Designing a minibinder against arsenate reductase ArsC

Target, the arsenate reductase ArsC from Gammaproteobacteria: MKILFICTHNACRSILSEAIARQLGRGRIQVASAGSNPATQVHPLTLAYLRDRGYRTDGLHCKSIDALGSFGPQAVVTVCDQAAQEPCPVWLRTALKVHWGLPDPSRQAGSDQDRAECFARVIATIEQRIARLLEQPFETMDAEQLTCLLGDAGGQG

Starting binder, 66 residues: GMSLRELVRKAVDEWFEWAEDEGYKGPNNIRFMFYYALDYLNHQGVEDFDEEEVLEIVKEIYRERQ

This is the structural model for those sequences.
């Protein structure tokens, strides 16, 4: 299954989702991420906490949705509320759409320890969502079945 | 061009500049600087570097700044 994760800046939440999904879902899930208004670089703590949890970080970078014109996702997953309300490009209109909202750990208020704990919770949430997908034979599902699966996987944090 | 040590120093300097701008005080500074240096080297297209050597360089540069 080809999945495109979208947030506004493509610097934290969509990068976390891409890195985790590509590693846990290797052989079954092809994944990319993009932003509607991409930042200049991935947030340094995003990369640090990914490595700290054993995820590879090679190739992760901020990019616009238009840079992925040839990816051809079956599903578009928004991970921030702002991106969920933005219009999709025409070439994504036929993809299944689901919202897997996440708090932004890079903007967590409080101490650096509070931010570390938020990163840990967000990473665990993504891991659980991907694990729920991987428990199902999504390769044999039609669009209606796949939409239900994607909604269910994202709803039980 | 640049030597491994020169590239790692650039990466560590970027981390400190970012940390100062963001108000990041730790913990994990050595480990996270090391991760940042590895990602920096990969982004620069450097191949076949020794990660243990990179870690030692990061530690040396960190000590210089104390």
């Amino acid at each position: 299954m080809k999945i495109l994760f979208i947030c506004t800046h493509n610097a934290c939440r969509s990068i976390l989702s891409e890195a985790i999904a590509r590693q846990l879902g290797r052989g079954r899930i092809q994944v990319a991420s993009a932003g509607s208004n991409p930042a200049t670089q991935v947030h340094p703590l995003t990369l640090a906490y990914l490595r700290d949890r054993g995820y590879r970080t090679d190739g992760l970078h901020c990019k616009s949705i238009d840079a992925l014109g040839s990816f051809g996702p079956q599903a578009v997953v928004t991970v921030c509320d702002q991106a969920a309300q933005e219009p999709c490009p025409v070439w994504l209109r036929t993809a299944l759409k689901v919202h897997w909202g996440l708090p932004d750990p890079s903007r967590q208020a409080g101490s650096d320890q509070d931010r570390a704990e938020c990163f840990a919770r967000v990473i665990a949430t993504i891991e659980q969502r991907i694990a729920r997908l991987l428990e199902q034979p999504f390769e044999t599902m039609d669009a209606e079945q796949l939409t239900c699966l994607l909604g269910d996987a994202g709803g039980q944090g | 061009g640049m030597s491994l040590r020169e590239l790692v120093r650039k990466a560590v300097d970027e981390w400190f500049e970012w940390a100062e701008d963001e108000g990041y005080k730790g913990p994990n500074n050595i480990r996270f600087m090391f991760y940042y240096a590895l990602d920096y080297l990969n982004h620069q297209g450097v191949e076949d570097f020794d990660e243990e050597e990179v870690l030692e360089i990061v530690k040396e540069i960190y000590r210089e700044r104390q």

The site centres on the target helix bearing Pro44, Leu45, Leu47, Ala48, Tyr49, Arg51 and Asp52. Around it lie the target's loop residues Gln41 to His43, Thr57, Leu60 and His61, with Asp112 and Arg115 on another helix. The binder meets this surface with its first two helices and the loop between them.

All structures and binding effects here are computed, not measured. Each variant is made from, and compared with, the best design so far, called the incumbent.

1. What happens with valine in place of the binder's Asp39? This helix 2 aspartate lies against the target's Arg51, forms a salt bridge with it and hydrogen-bonds to Thr57. Result: The variant is far less likely to bind, by the model, and is dropped. No reliable complex emerges. Valine has neither charge nor hydrogen-bonding groups in its side chain, so it presumably forfeits both polar links.

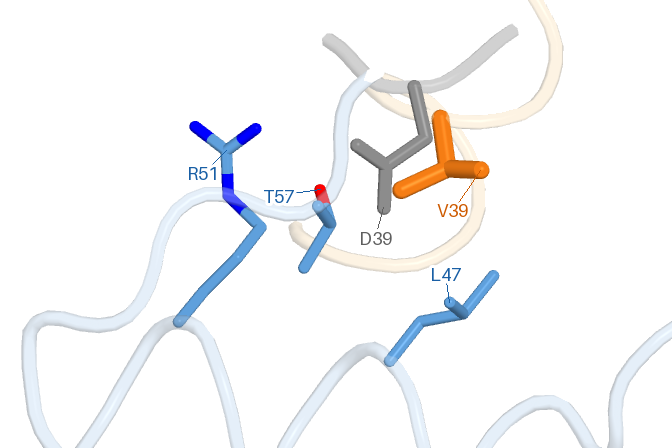
Valine in place of Asp39 near the target's Leu47, Arg51 and Thr57, with the old side chain gray, the new one orange and target residues blue. Dashes in these pictures mark polar contacts in a single prediction; the discussion ignores those that don't recur across predictions.

2. What about glutamate in place of the binder's Asp39, with lysine in place of Glu22? Asp39 pairs with the target's Arg51, while Glu22, on helix 1, only grazes the target's His43 and Arg115. Result: Predicted affinity is much lower, and the binding mode is uncertain. Glutamate keeps the charge but may overreach, and lysine may repel Arg115. Either could be responsible.

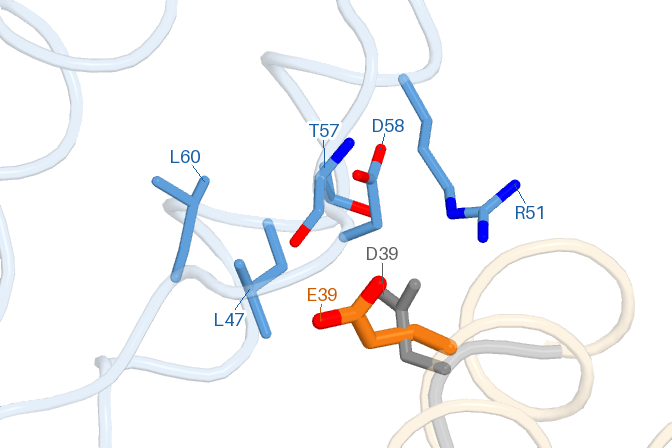
Glutamate in place of Asp39, overlaid on the incumbent's pose near the target's Leu47, Arg51 and Thr57.

3. How does the binder fare with alanine in place of Gly23 and valine in place of Leu38? The loop glycine brushes the target's Asp112, and the helix 2 leucine rests on Arg51. Result: The pair is predicted to impair binding severely, leaving no dependable pose. Alanine could restrict the loop, while the shorter, branched valine could cover Arg51 less well and weaken the helix.

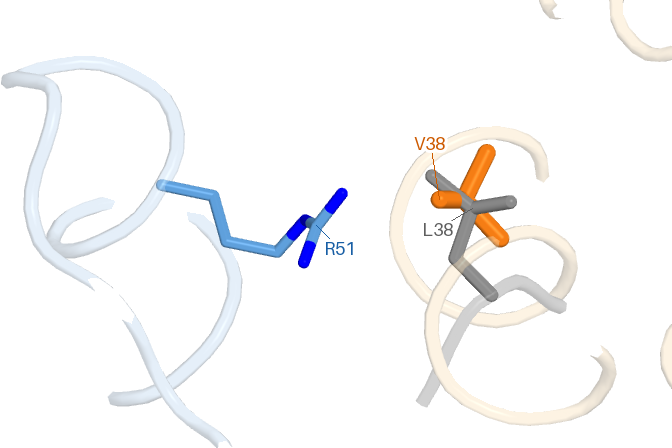
Valine in place of Leu38, beside the target's Arg51.

4. What does glutamine in place of the binder's Trp18 do? This helix 1 ring lies across the target's His43, Pro44 and Leu45. Result: The mutation is predicted to be strongly deleterious, and the model cannot place the binder with confidence. A flexible polar chain is probably a poor substitute for an aromatic face on this largely nonpolar patch.

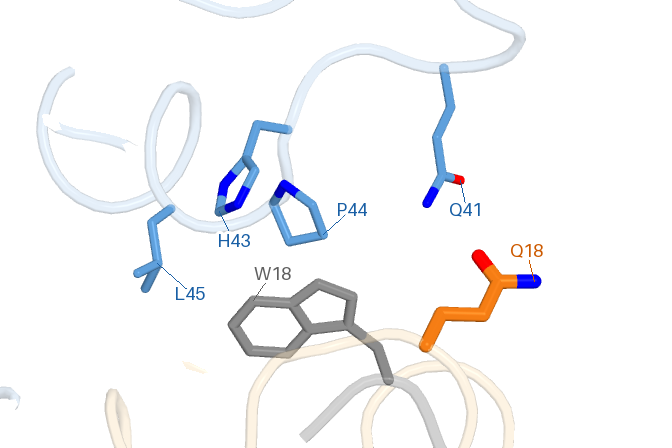
Glutamine in place of Trp18, overlaid on the incumbent's pose near the target's His43, Pro44 and Leu45.

5. What follows from aspartate in place of the binder's Tyr24, alanine in place of Gly26 and isoleucine in place of Phe32? In the loop, Tyr24 contacts the target's Leu45 and Asp112, and Gly26's backbone hydrogen-bonds to Asp112. Phe32, on helix 2, sits against Leu45, Ala48 and Tyr49. Result: Predicted affinity falls steeply, with no settled pose. Two rings disappear and a negative charge arrives near Asp112, but the effects cannot be separated.

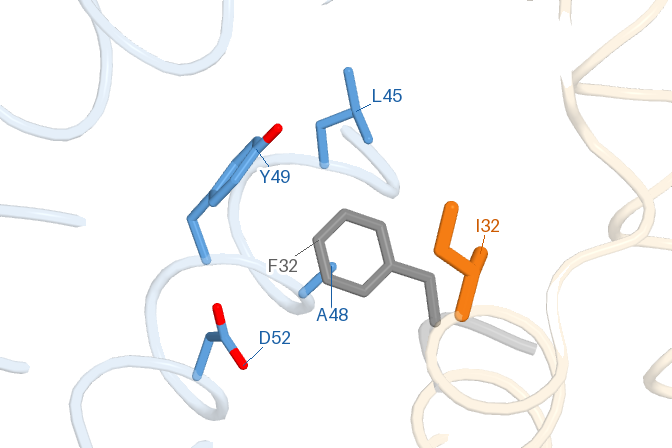
Isoleucine in place of Phe32, overlaid on the incumbent's pose near the target's Leu45, Ala48 and Tyr49.

6. How about tyrosine in place of the binder's Arg31? This helix 2 arginine forms a salt bridge with the target's Asp52. Result: By the model, the variant is much less likely to bind, and its placement is doubtful. A neutral ring cannot make an ion pair, which suggests that positive charge matters here.

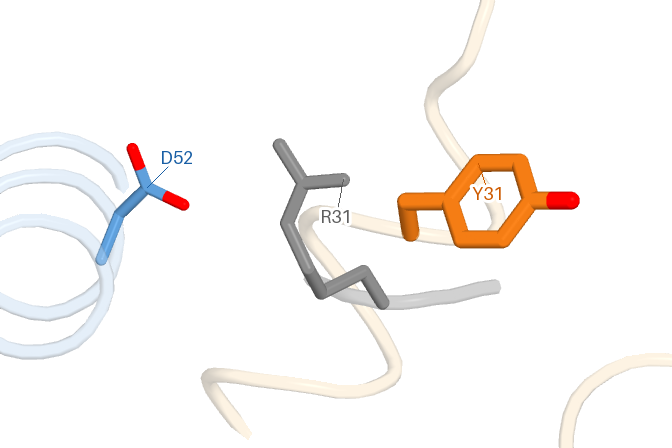
Tyrosine in place of Arg31, beside the target's Asp52.

7. What does isoleucine in place of the binder's Phe32 do alone? The ring covers the target's Leu45, Ala48 and Tyr49. Result: It is predicted to impair binding greatly, yielding no trustworthy complex. Hydrophobicity seems insufficient without phenylalanine's size and flat shape. This mutation could by itself account for variant 5.

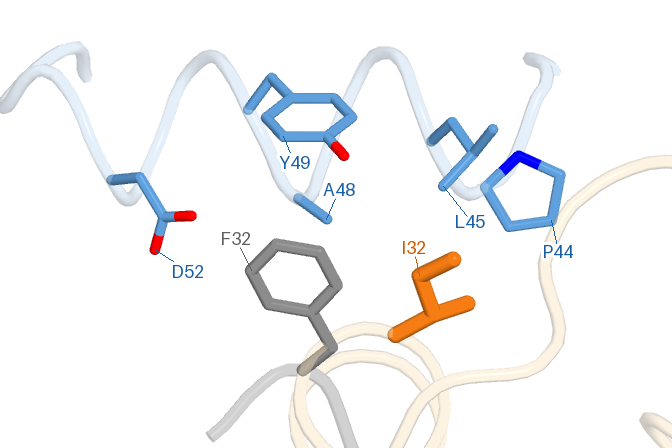
Isoleucine in place of Phe32, near the target's Pro44, Leu45, Ala48 and Tyr49.

8. What comes of methionine in place of the binder's Tyr24, with lysine in place of Arg31? The tyrosine leans on the target's Leu45 and Asp112, and the arginine pairs with Asp52. Result: Predicted affinity is lower, and the pose is unresolved. Lysine retains the charge, whereas methionine gives up a rigid ring, so lost packing is a plausible but untested cause.

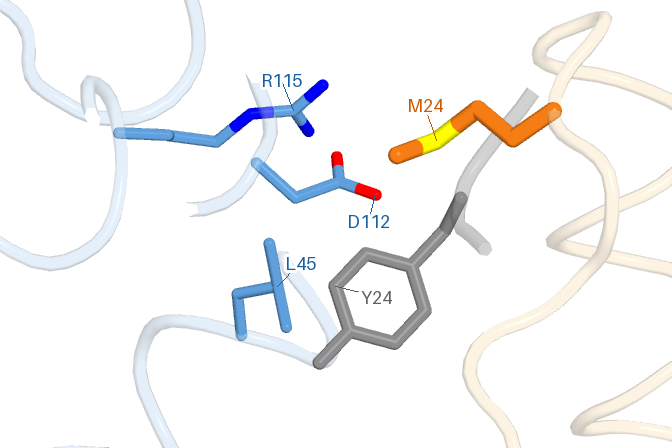
Methionine in place of Tyr24, overlaid on the incumbent's pose near the target's Leu45, Asp112 and Arg115.

9. And serine in place of the binder's Phe32, the ring against the target's Leu45, Ala48 and Tyr49? Result: The change is predicted to be highly deleterious, with no convincing complex. Small, polar serine probably leaves the patch uncovered. Like isoleucine, it points to a need for a large aromatic side chain.

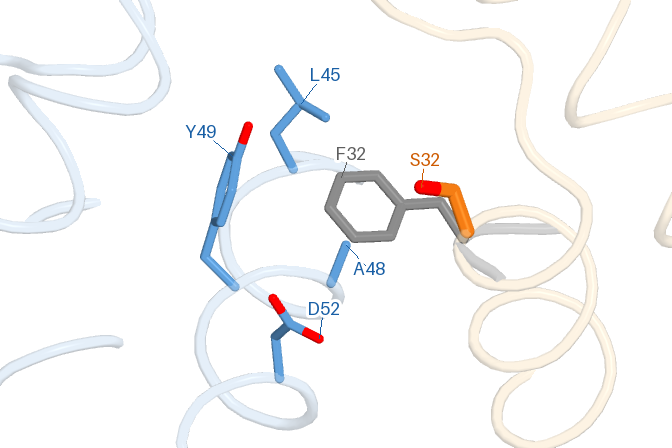
Serine in place of Phe32, overlaid on the incumbent's pose near the target's Leu45, Ala48 and Tyr49.

10. What is the effect of aspartate in place of the binder's Glu22, which only skims the target's His43 and Arg115? Result: The mutation is predicted to improve binding greatly, and this variant becomes the incumbent. Asp22 forms a salt bridge with Arg115. The charge is unchanged, so the likely explanation is geometry: a chain one carbon shorter positions the carboxylate better and has less freedom to lose.

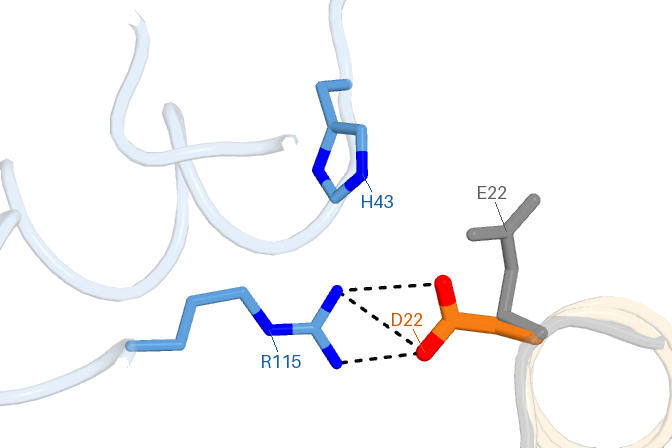
Aspartate in place of Glu22, near the target's His43 and Arg115.

11. What happens with alanine in place of both Gly26 and Leu38 of the binder? The glycine's backbone hydrogen-bonds to the target's Asp112, and the leucine lies along Arg51. Result: Predicted affinity is far lower. The alanines make only glancing contact with those partners. The binder's Trp15 and Pro27 gain contact with Leu45, but Asp22 loses its salt bridge to Arg115, and Tyr24 and the Lys25 backbone lose their hold on Asp112. The loop appears to shift, though either mutation could contribute.

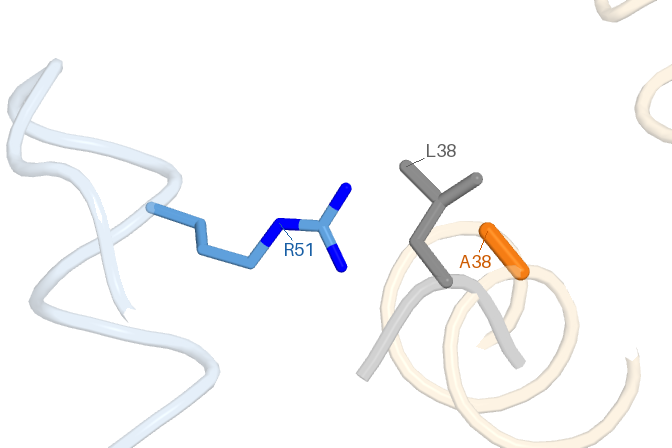
Alanine in place of Leu38, beside the target's Arg51.

12. What about valine in place of the binder's Trp15, phenylalanine in place of Trp18 and glutamine in place of Asp22? Along helix 1, Trp15 touches the target's Pro44, Trp18 spans His43 to Leu45, and Asp22 pairs with Arg115. Result: The model finds this variant far less likely to bind and gives it no firm position. Smaller side chains over Pro44 and the loss of charge opposite Arg115 are both possible causes.

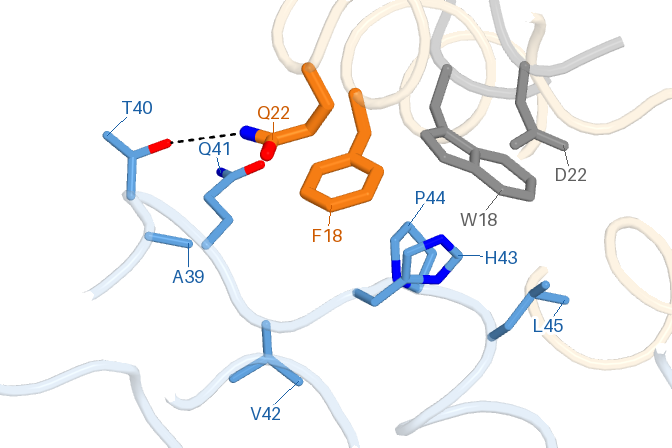
Phenylalanine in place of Trp18 and glutamine in place of Asp22, near the target's His43, Pro44 and Leu45.

13. How does the binder respond to phenylalanine in place of Trp18 and lysine in place of Arg63? Trp18 covers the target's His43, Pro44 and Leu45, while Arg63, on helix 3, has no lasting target contact. Result: The pair is predicted to be about neutral, and the incumbent stays. Phe18 keeps the same partners, and Lys63 remains uninvolved. A single ring appears sufficient, which shifts suspicion in variant 12 toward the other mutations.

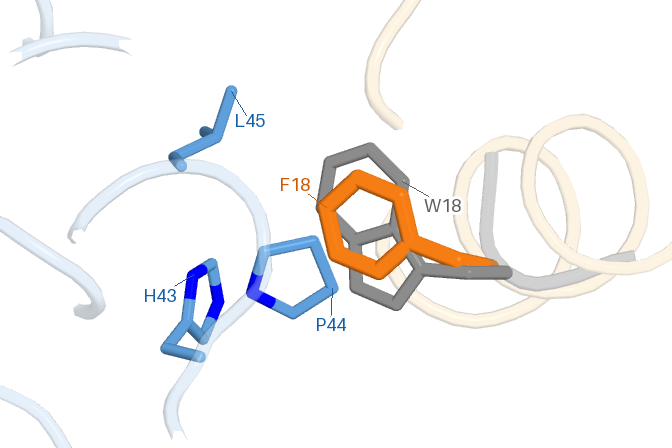
Phenylalanine in place of Trp18, against the target's His43, Pro44 and Leu45.

14. What if phenylalanine in place of the binder's Trp18 comes with lysine in place of Glu20 and tyrosine in place of its own His43? Trp18 rests on the target's His43 to Leu45; neither Glu20, on helix 1, nor the binder's His43, on helix 2, steadily touches the target. Result: Predicted affinity is higher, and all three mutations carry forward. Phe18 retains the packing, and Asp22 gains a hydrogen bond to the target's His43. Lys20 and Tyr43 make no persistent contact, so any contribution from them looks indirect, and the credit cannot be assigned.

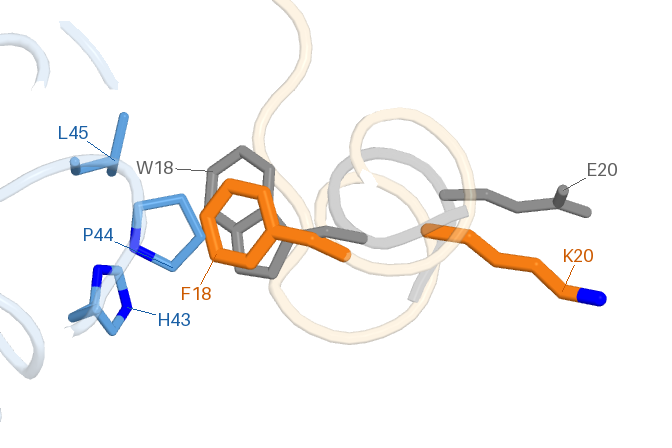
Phenylalanine in place of Trp18 and lysine in place of Glu20, with the target's His43, Pro44 and Leu45.

15. What follows from arginine in place of the binder's Asp22 and glutamate in place of both Arg31 and Leu38? Asp22 engages the target's His43 and Arg115, Arg31 pairs with Asp52, and Leu38 contacts Arg51. Result: The combination is predicted to impair binding drastically, and no clear pose is found. Both former salt bridges would now bring like charges together, probably outweighing any attraction between Glu38 and Arg51.

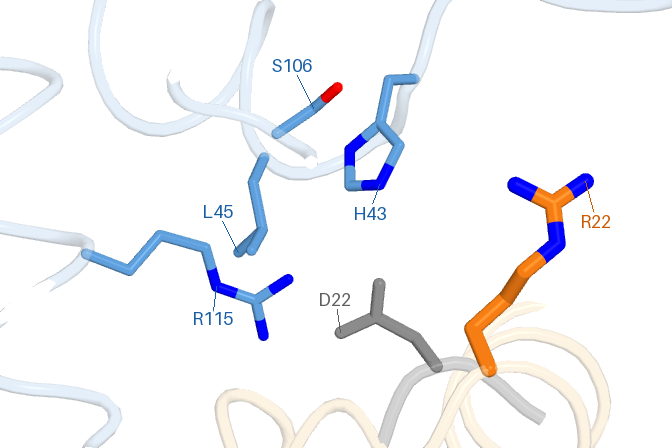
Arginine in place of Asp22, overlaid on the incumbent's pose near the target's His43, Leu45 and Arg115.

16. How about phenylalanine in place of the binder's Tyr24, isoleucine in place of Gly26 and phenylalanine in place of Arg31? Tyr24 touches the target's Leu45 and Asp112, Gly26's backbone bonds to Asp112, and Arg31 pairs with Asp52. Result: The set is predicted to be very deleterious, with the complex ill defined. Removing the charge at 31 could suffice, as in variant 6, and bulky isoleucine may also distort the loop.

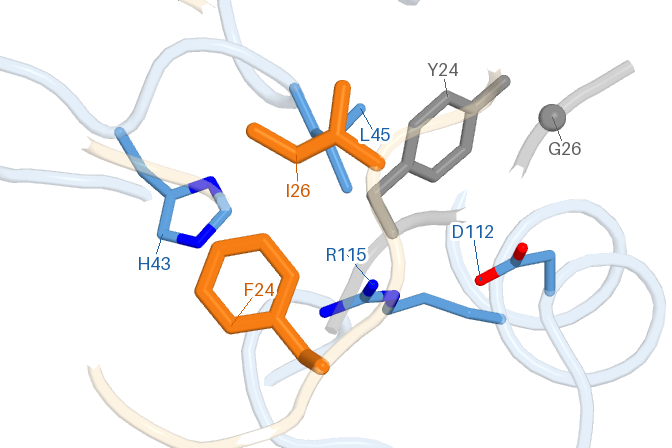
Phenylalanine in place of Tyr24 and isoleucine in place of Gly26, overlaid on the incumbent's pose near the target's Leu45, Asp112 and Arg115.

17. What comes of alanine in place of the binder's Pro27, with lysine in place of Arg31? The loop proline has no regular target contact, and the arginine pairs with the target's Asp52. Result: The variant is more likely to bind, by the model, and becomes the incumbent. Lys31 preserves the salt bridge, while Ala27 makes no steady contact. The binder's Tyr43 now rests on Leu47, though its Tyr35 loses a hydrogen bond to Asp52. Alanine may relax the loop, but neither mutation is isolated. Lysine's acceptance here makes Met24 the likelier problem in variant 8.

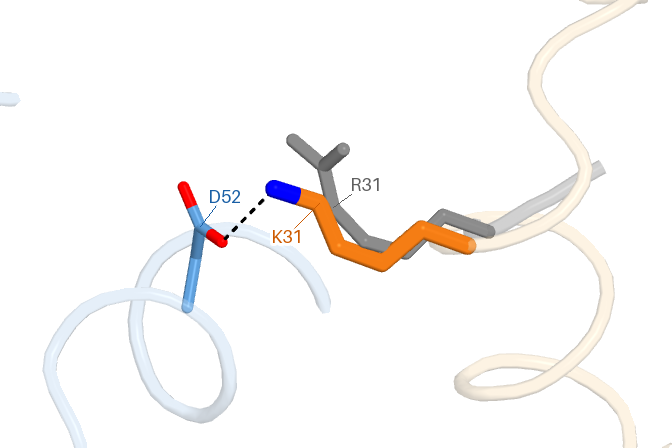
Lysine in place of Arg31, beside the target's Asp52.

Variant 17 is the best design overall, with a confidently modelled interface and far higher predicted affinity than the start. It carries Phe18, Lys20, Asp22, Ala27, Lys31 and Tyr43.

Final binder: GMSLRELVRKAVDEWFEFAKDDGYKGANNIKFMFYYALDYLNYQGVEDFDEEEVLEIVKEIYRERQ

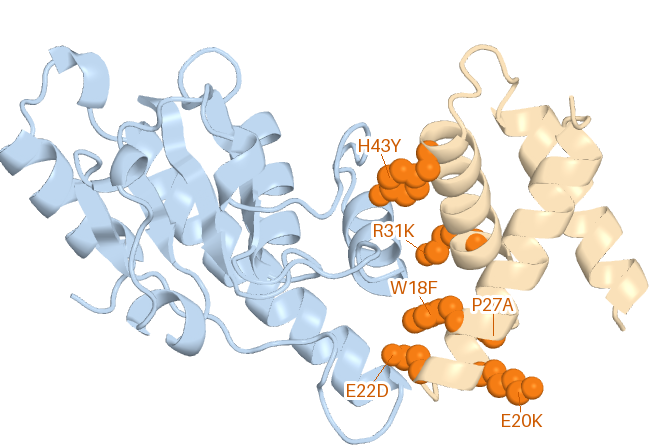
The final complex, with the target pale blue, the binder pale orange and side chains that differ from the start as orange spheres.

What does this target want from a binder? The predictions favor aromatic cover over its nonpolar centre: phenylalanine or tryptophan at binder position 18 against the target's His43 to Leu45, and phenylalanine at 32 against Leu45, Ala48 and Tyr49. In the final model, the binder's Tyr35 also lies on Ala48, Arg51 and Asp52, Tyr36 on Pro44, and Tyr43 on Leu47 with a hydrogen bond to the Leu60 backbone, though none is tested alone.

Around that centre, they favor complementary charges: aspartate at binder position 22 for the target's Arg115 and His43, lysine or arginine at 31 for Asp52, and aspartate at 39 for Arg51 and Thr57. They also favor keeping the binder's Leu38 against Arg51, and Tyr24 and Gly26 in the loop that holds Asp112, although these are changed only in combinations. The changes to avoid, by the model, are removing the rings at 18 and 32, neutralizing or reversing those charges, lengthening Asp22 to glutamate and, less certainly, adding side chains to the loop glycines at 23 and 26.